The surface this nanobody covers on the Sphingomonas head-tail adaptor protein is made mostly of β-strands, bordered by loops and a bit of helix near the C-terminus. It mixes threonines and small hydrophobic side chains with a few charged ones. All structures and outcomes here come from computer prediction, and none has been measured in an experiment.

Target sequence: MLRDRITVTRASEAPNGKGGKKKVIETIADSLPASIAVKRGGEVVQAQRLGAQTPYEIVVRYDEITASITSRDTITDGNGVVYSIDWVGSLDEGRKRWLLIEAKVGTVANR

Starting nanobody: QVQLVESGGGLVQPGRSLRLSCAASGYTFEGAKMAWYRQAPGKQRELVASITSRGSPKYADSVKGRFTISRDNGKNTVYLQMNSLKPEDTAVYYCNVVGLNYWGQGTQVTVSS

Co-folded model of the target and the binder:
């Protein structure tokens, strides 16, 4: 069921020691077992042809680490594909076993 | 501004070695997982090696025992030592901070007799 692997990262800024700033990328969860699937149902859009982002559902087990994941975080799969998180919710309504992450992959290059 | 620059690629004969370097500016690697990926023509980009912020490496099965990833946080640099190169290692090699959606030009490695 959890056949994929993801790494969750969080970006911030820190002083560079020379009066300026630098970006810091921190790993929140490393090589986390996950299920990655293209979001289905309703209308399946040909996102790449229209330049739209492709929606995904990503499921992980709920634990102390994954409970901290929010929409500010970034997900990267085993092939280096980067997903932006739209929102994080519960699959099992208060049972705290599974976390649902809705995410997108688009044509935007990192700048 | 973030910049990632890969270097050290080239044309080499099978069985030879290359050392790839990846230098970054505008980022600090200290808390980040770093990775090398490669992409051959007509193929999907694949993970070659990764190294955690604590220095724990992982490797694709196809390169285990031949490639070594390392990092120097003081220089914001990641290395890939590639020994016993084979023709199937031919690809453009990219480094990345895991989670960064920015890909540089990469460095070409060609292994041919």
């Amino acid at each position: 069921m959890l056949r994929d692997r993801i790494t969750v990262t969080r970006a911030s800024e820190a002083p560079n020691g020379k009066g300026g700033k630098k970006k810091v990328i921190e790993t929140i969860a490393d090589s986390l077992p996950a299920s990655i699937a293209v979001k289905r149902g309703g209308e399946v859009v040909q996102a790449q042809r229209l330049g739209a982002q492709t929606p995904y559902e990503i499921v992980v087990r709920y634990d102390e680490i994954t409970a901290s994941i929010t929409s500010r975080d970034t997900i990267t799969d085993g092939n280096g594909v980067v997903y932006s998180i739209d929102w994080v919710g519960s699959l099992d309504e208060g049972r705290k076993r599974w976390l649902l992450i809705e995410a997108k992959v688009g044509t935007v290059a990192n700048r | 501004q973030v910049q990632l620059v890969e270097s050290g690629g080239g044309l080499v004969q099978p069985g030879r070695s290359l050392r790839l370097s990846c230098a970054a500016s505008g980022y600090t690697f200290e808390g980040a997982k770093m990775a090398w990926y490669r992409q051959a023509p007509g193929k999907q980009r694949e993970l070659v090696a990764s190294i955690t912020s604590r220095g724990s490496p992982k490797y694709a099965d196809s390169v285990k025992g031949r490639f070594t990833i390392s990092r120097d946080n003081g220089k914001n640099t990641v290395y890939l030592q590639m020994n016993s190169l084979k023709p199937e290692d031919t690809a453009v090699y990219y480094c990345n901070v895991v989670g960064l959606n920015y890909w540089g030009q990469g460095t070409q490695v060609t292994v041919s007799s």

Residues are numbered sequentially along each chain, not by an antibody scheme. At the start, the binder's CDR1 lies along target K23, V24 and I25 and reaches T7 and D30. CDR3 meets target T7, I25, T76, V82 and N110, while framework Y37 rests against target N79 and G80. Each round swaps binder residues in the parent sequence, the best design so far, and is judged against it.

## Round 1: V98Y

Binder V98, in CDR3, sits against target T7 and T76. Swapping it for tyrosine is predicted to be severely damaging. The variant cannot be placed reliably on the target, so there are no new contacts to read. Perhaps the larger ring is hard to accommodate with these neighbors around it. The parent sequence stays.

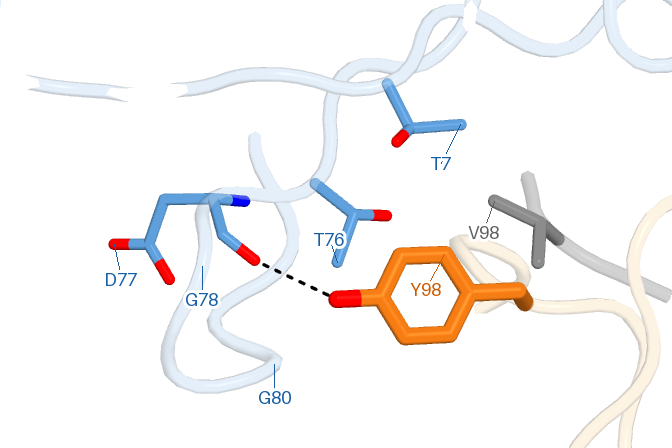
V98Y beside target T7, T76 and G78, with the old side chain in gray, the new one in orange and target residues in blue. In every panel, a dashed line is a polar contact in that particular model; a bond that most other predictions lack is treated as absent in the text.

## Round 2: G26A/V98P/G99I/L100F

Binder G26 grazes target K23, and L100 grazes V82. Between them in sequence, V98 contacts target T7 and T76, and the G99 backbone hydrogen-bonds to T76. The variant scores far below the parent sequence and has no dependable binding mode. Proline and isoleucine both restrict the backbone and might distort CDR3, but no single swap can be blamed.

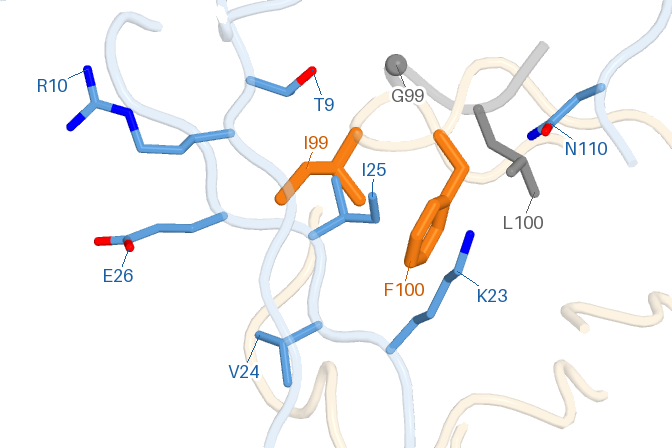
G99I and L100F, laid onto the parent's pose, near target T9, V24 and I25.

## Round 3: M34E

Binder M34, in CDR1, makes no lasting contact with the target. Glutamate here is predicted to be advantageous, and M34E enters the parent sequence. The new residue makes no lasting contact either, so the contacts do not explain the gain. This position usually faces a nanobody's core, so an indirect effect on the loops is possible.

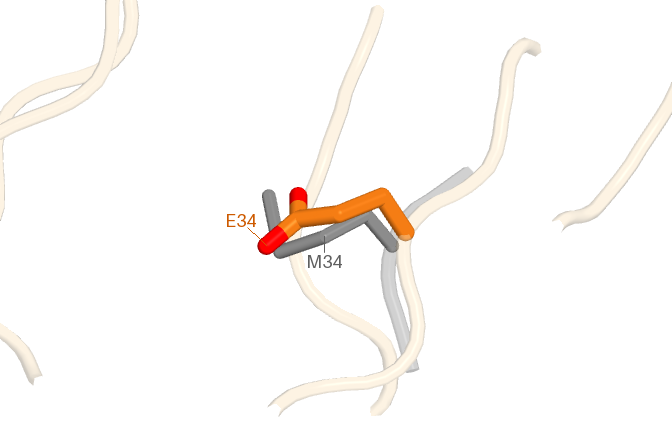
M34E, with no target residue close enough to be drawn.

## Round 4: T28D

Binder T28 forms a backbone-to-backbone hydrogen bond with target K23. The swap to aspartate is expected to enhance affinity and is carried forward. D28 keeps that bond, and its side chain lies against target K22 and V24. The added contact probably helps, and an acid is a natural fit beside these lysines.

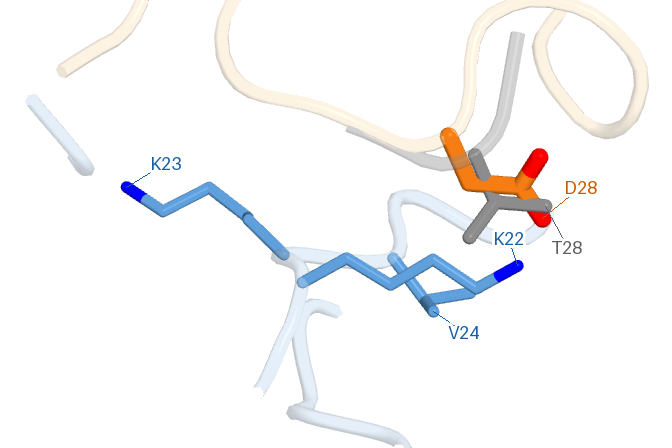
T28D next to target K22, K23 and V24.

## Round 5: G31L/V98Y/L100I/N101P

Binder G31 only brushes target I25, and L100 only brushes V82. V98 rests on target T7 and T76, while N101 touches V82 and hydrogen-bonds to the T107 backbone. Together the swaps are computed to be favorable, and all four join the parent sequence.

L31 now meets target V24, I100 meets I25, P101 lies against V82 and A109, and Y98 occupies the T7/T76 site. Binder D28 gains a salt bridge to target K22 but leaves V24. The framework gives up a contact from Q44 to target N79 and a backbone hydrogen bond from L47 to target G78.

Fuller coverage of the hydrophobic side chains plausibly outweighs these losses, though the credit belongs to the group. V98Y was damaging alone in round 1, so its effect appears to depend on the rest of the binder.

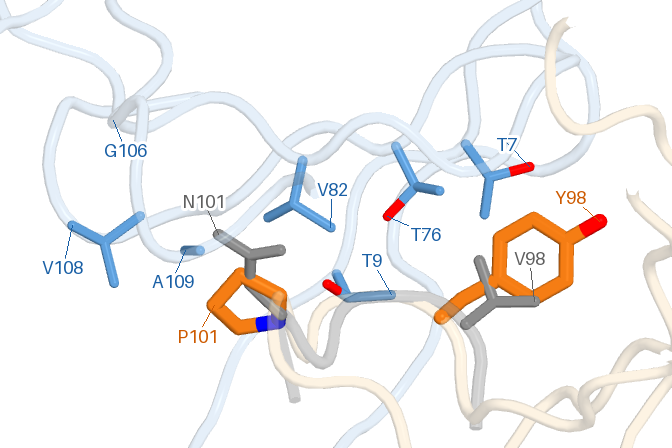
V98Y and N101P with target T7, T76, V82 and A109.

## Round 6: Y98Q

Binder Y98 covers target T7 and T76. Glutamine in its place is expected to hurt, and tyrosine stays. Q98 only skims target T7, T9, I25 and T76, although the framework contacts of Q44 and L47 return. In this parent sequence, a broad ring seems to cover the threonines better than a flexible polar chain does.

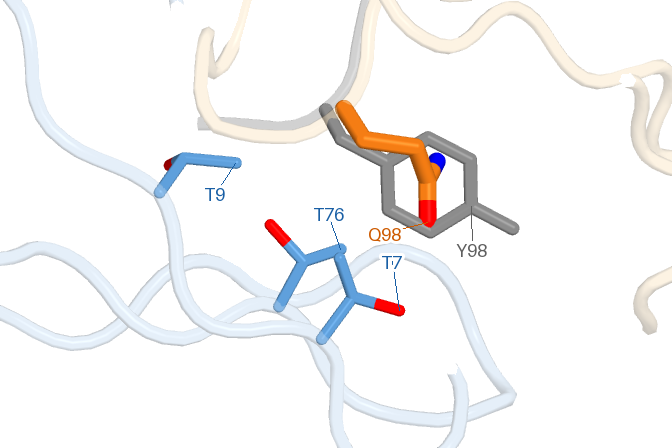
Y98Q near target T7, T9 and T76.

## Round 7: D28Q

Binder D28 lies against target K22, forms a salt bridge with it and bonds to the K23 backbone. Glutamine is predicted to be tolerated, with no clear gain, so D28 is retained. Q28 keeps the backbone bond and trades K22 for contact with target V24. The salt bridge therefore looks replaceable.

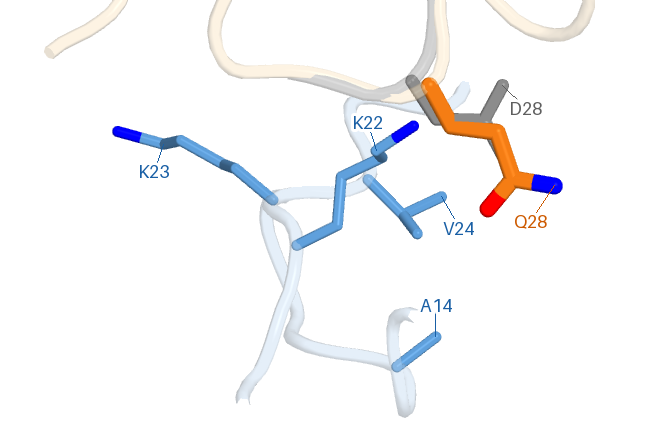
D28Q beside target K22, K23 and V24.

## Round 8: G26D

Binder G26 makes only glancing contact with target K23. With aspartate here, the design scores level with the parent sequence, which is kept. D26 is just as marginal, while binder D28 regains contact with target V24. The new acid forms no salt bridge, probably because it sits too far out at the rim.

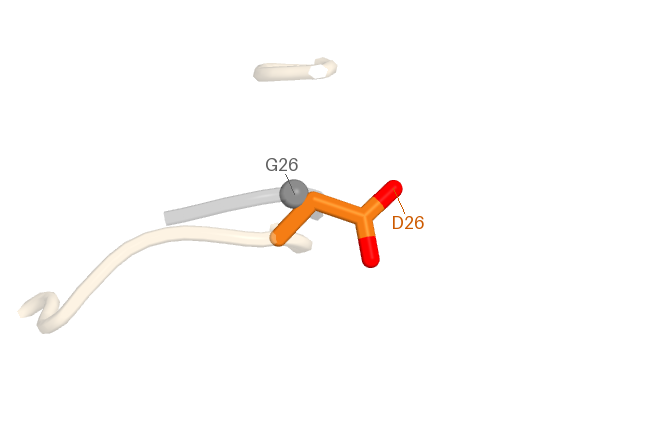
G26D, with no target residue near enough to show.

## Round 9: D28Y/V97I/Y98D/P101V

Binder D28 engages target K22 and K23, V97 touches I25, Y98 covers T7 and T76, and P101 meets V82 and A109. This combination is computed to be strongly unfavorable and is dropped. No trustworthy complex emerges. Replacing the ring at 98 with a small acid is a plausible cause, given round 6, but the swaps cannot be separated.

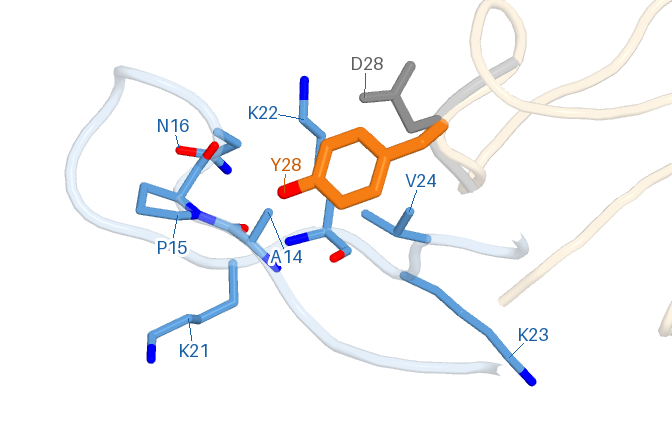
D28Y, laid onto the parent's pose, near target K22, K23 and V24.

## Round 10: Y27G

Binder Y27 leans on target K23. Removing its side chain is expected to reduce affinity sharply, so Y27 stays.

G27 has no stable contact, and CDR1 rearranges: binder F29 takes over target K23, E30 pairs with K22, and D28 hydrogen-bonds to N16. Lost are the salt bridge from D28 to target K22, the hydrogen bond from K33 to T7 and the contact from V97 to I25. The tyrosine probably holds the loop in register, besides covering the lysine's aliphatic stem.

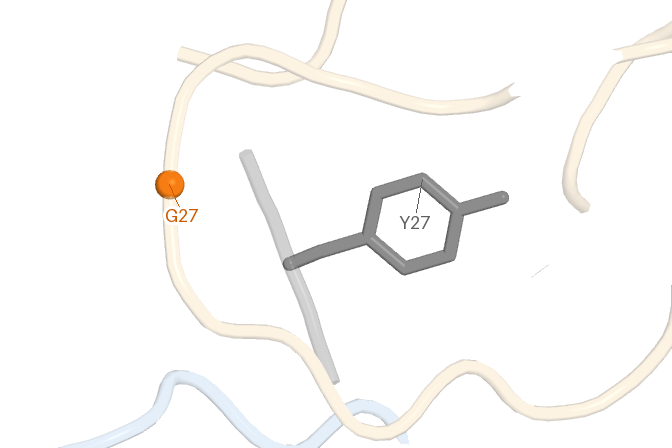
Y27G, with the old binder laid onto the new pose and no target residue close enough to be drawn.

## Round 11: D28P

Binder D28 pairs with target K22 through its side chain and with K23 through its backbone. The proline variant scores far below the parent sequence and is set aside. The binder docks differently, with P28 against target T9. Proline has no backbone NH and constrains the chain, which likely disrupts the pairing with K23 that threonine, aspartate and glutamine all support.

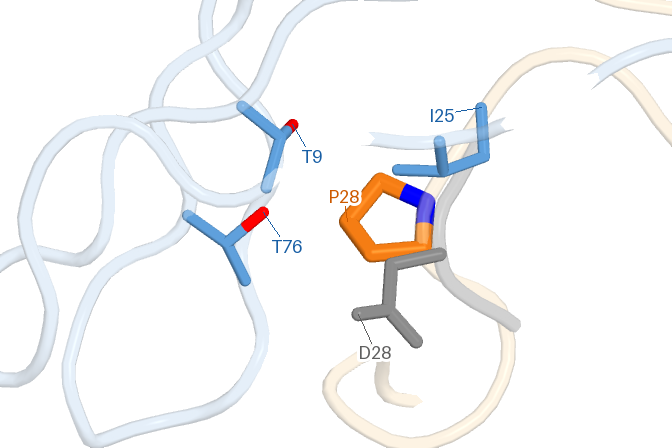
D28P with target T9, I25 and T76, the old binder laid onto the new pose.

## Round 12: K58N

Binder K58, in CDR2, just reaches target S31. Asparagine is computed to be neutral, and the parent sequence is unchanged. N58 holds no regular contact with the target, suggesting that the original touch contributes little.

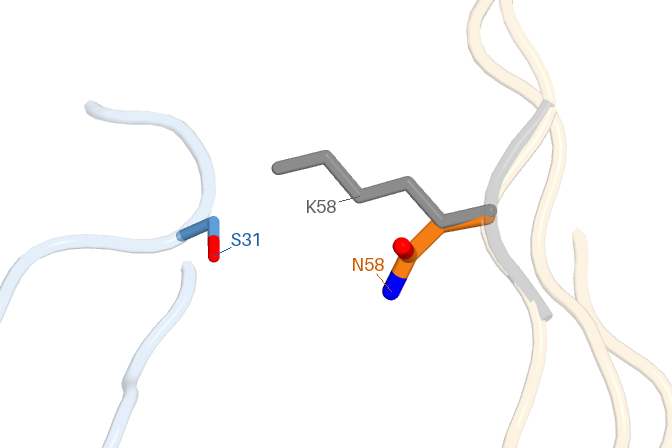
K58N near target S31.

## Round 13: Y98M/G99I/I100V/Y102G

In CDR3, Y98 covers target T7 and T76, G99 bonds to T76, I100 meets I25, and Y102 brushes A109. These swaps are predicted to be highly damaging and are not kept. The binder finds no convincing placement. Lost side-chain bulk could be responsible, as could crowding at 99, where isoleucine also appeared in round 2.

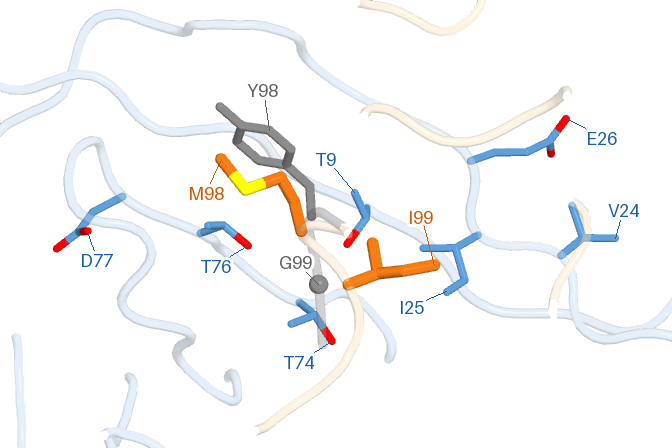
Y98M and G99I, laid onto the parent's pose, near target T9, I25 and T76.

## Round 14: D28I/L31S/Y98I/P101K

Binder D28 holds target K22 and K23, L31 touches V24, Y98 sits over T7 and T76, and P101 contacts V82 and A109. The set is expected to hurt badly, leaving the parent sequence in place. The modelled complex is too uncertain to interpret. Serine and lysine put polar groups where hydrophobic contacts were, which may account for part of the loss.

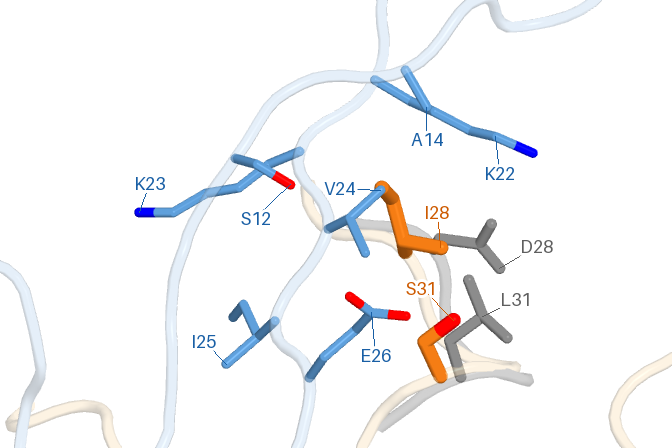
D28I and L31S, laid onto the parent's pose, beside target K22, K23, V24 and I25.

## Round 15: G26R/D28E/Y98H/G99D

Binder G26 skims target K23, D28 engages K22 and K23, Y98 contacts T7 and T76, and G99 bonds to T76. The result is computed to be unfavorable and is not adopted.

The binder moves to another surface. H98 hydrogen-bonds to target S35 and E57 and touches V59, E28 meets W87, D99 grazes M1, and R26 makes no lasting contact. The swaps probably weaken the original fit, and the new contacts do not appear to compensate.

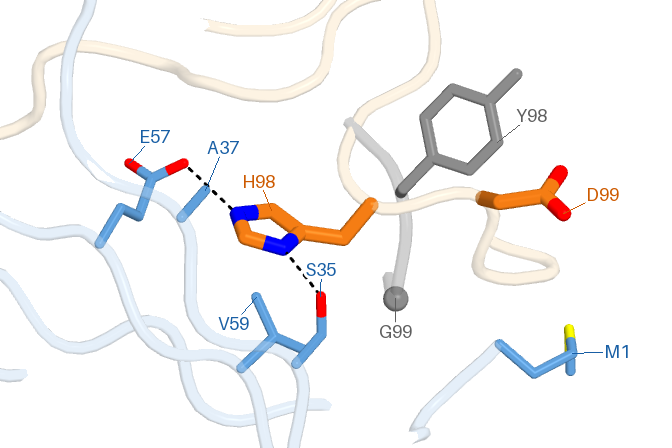
Y98H and G99D with target M1, S35, E57 and V59, the old binder laid onto the new pose.

## Round 16: A32W/K33S/K58T/P101M

Binder A32 and K58 lightly touch target I25 and S31, respectively. K33 hydrogen-bonds to target T7 and forms a salt bridge with D30, while P101 rests on V82 and A109. The variant scores far below the parent sequence and is discarded. No credible docking remains. Serine cannot supply the lysine's charge, and tryptophan may crowd the interface, but neither is tested alone.

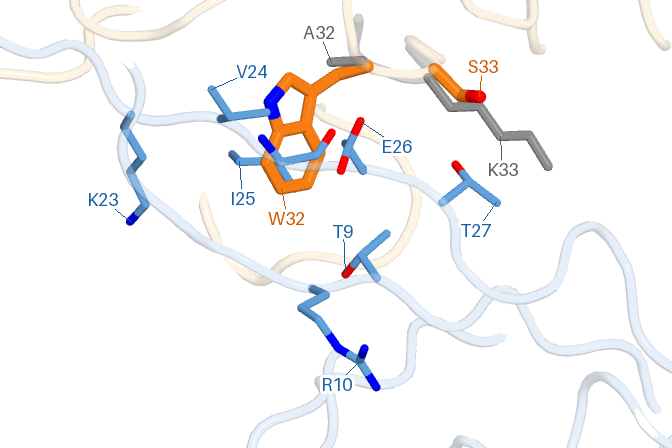
A32W and K33S, laid onto the parent's pose, near target T9, V24 and I25.

## What this target wants

The best design is the one from round 5, carrying T28D/G31L/M34E/V98Y/L100I/N101P. It scores far above the starting nanobody, and its interface is predicted with confidence.

Final nanobody: QVQLVESGGGLVQPGRSLRLSCAASGYDFELAKEAWYRQAPGKQRELVASITSRGSPKYADSVKGRFTISRDNGKNTVYLQMNSLKPEDTAVYYCNVYGIPYWGQGTQVTVSS

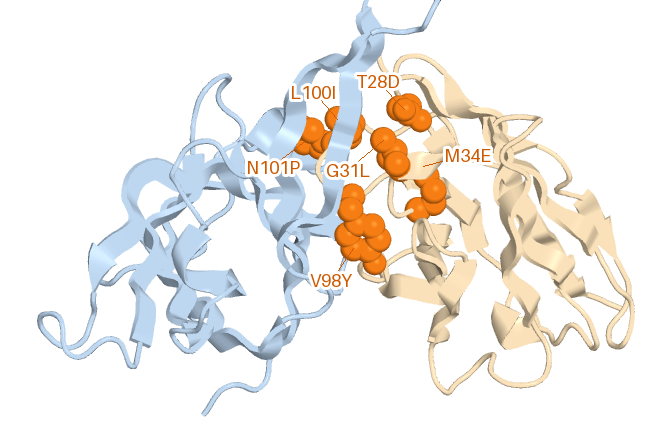
The final complex, with the target in pale blue, the binder in pale orange and side chains that differ from the start as orange spheres.

In CDR1, the predictions favor a substantial side chain such as Y27 against target K23, followed by a residue at 28 that can pair with the K23 backbone. Aspartate and glutamine serve about equally there. Binder K33 provides the polar link to target T7 and D30, though it is never changed alone. E34 is favored for reasons the contacts do not reveal.

Across the rest of the site, the predictions favor nonpolar coverage: binder L31 on target V24, V97 and I100 on I25, and P101 on V82 and A109, with the evidence for L31, I100 and P101 coming only as a group. In that setting, tyrosine at 98 suits target T7 and T76 better than glutamine. Binder G99 bonds to T76 through its backbone, and every combination that replaces it scores lower. Framework Y37 and W103 complete the interface at target G80, with Y37 also touching N79.

Binder positions 26 and 58 each accept the single swap tried, without benefit. The predictions argue against glycine at 27, proline at 28, glutamine at 98, and assuming that a swap will behave the same way in every parent sequence.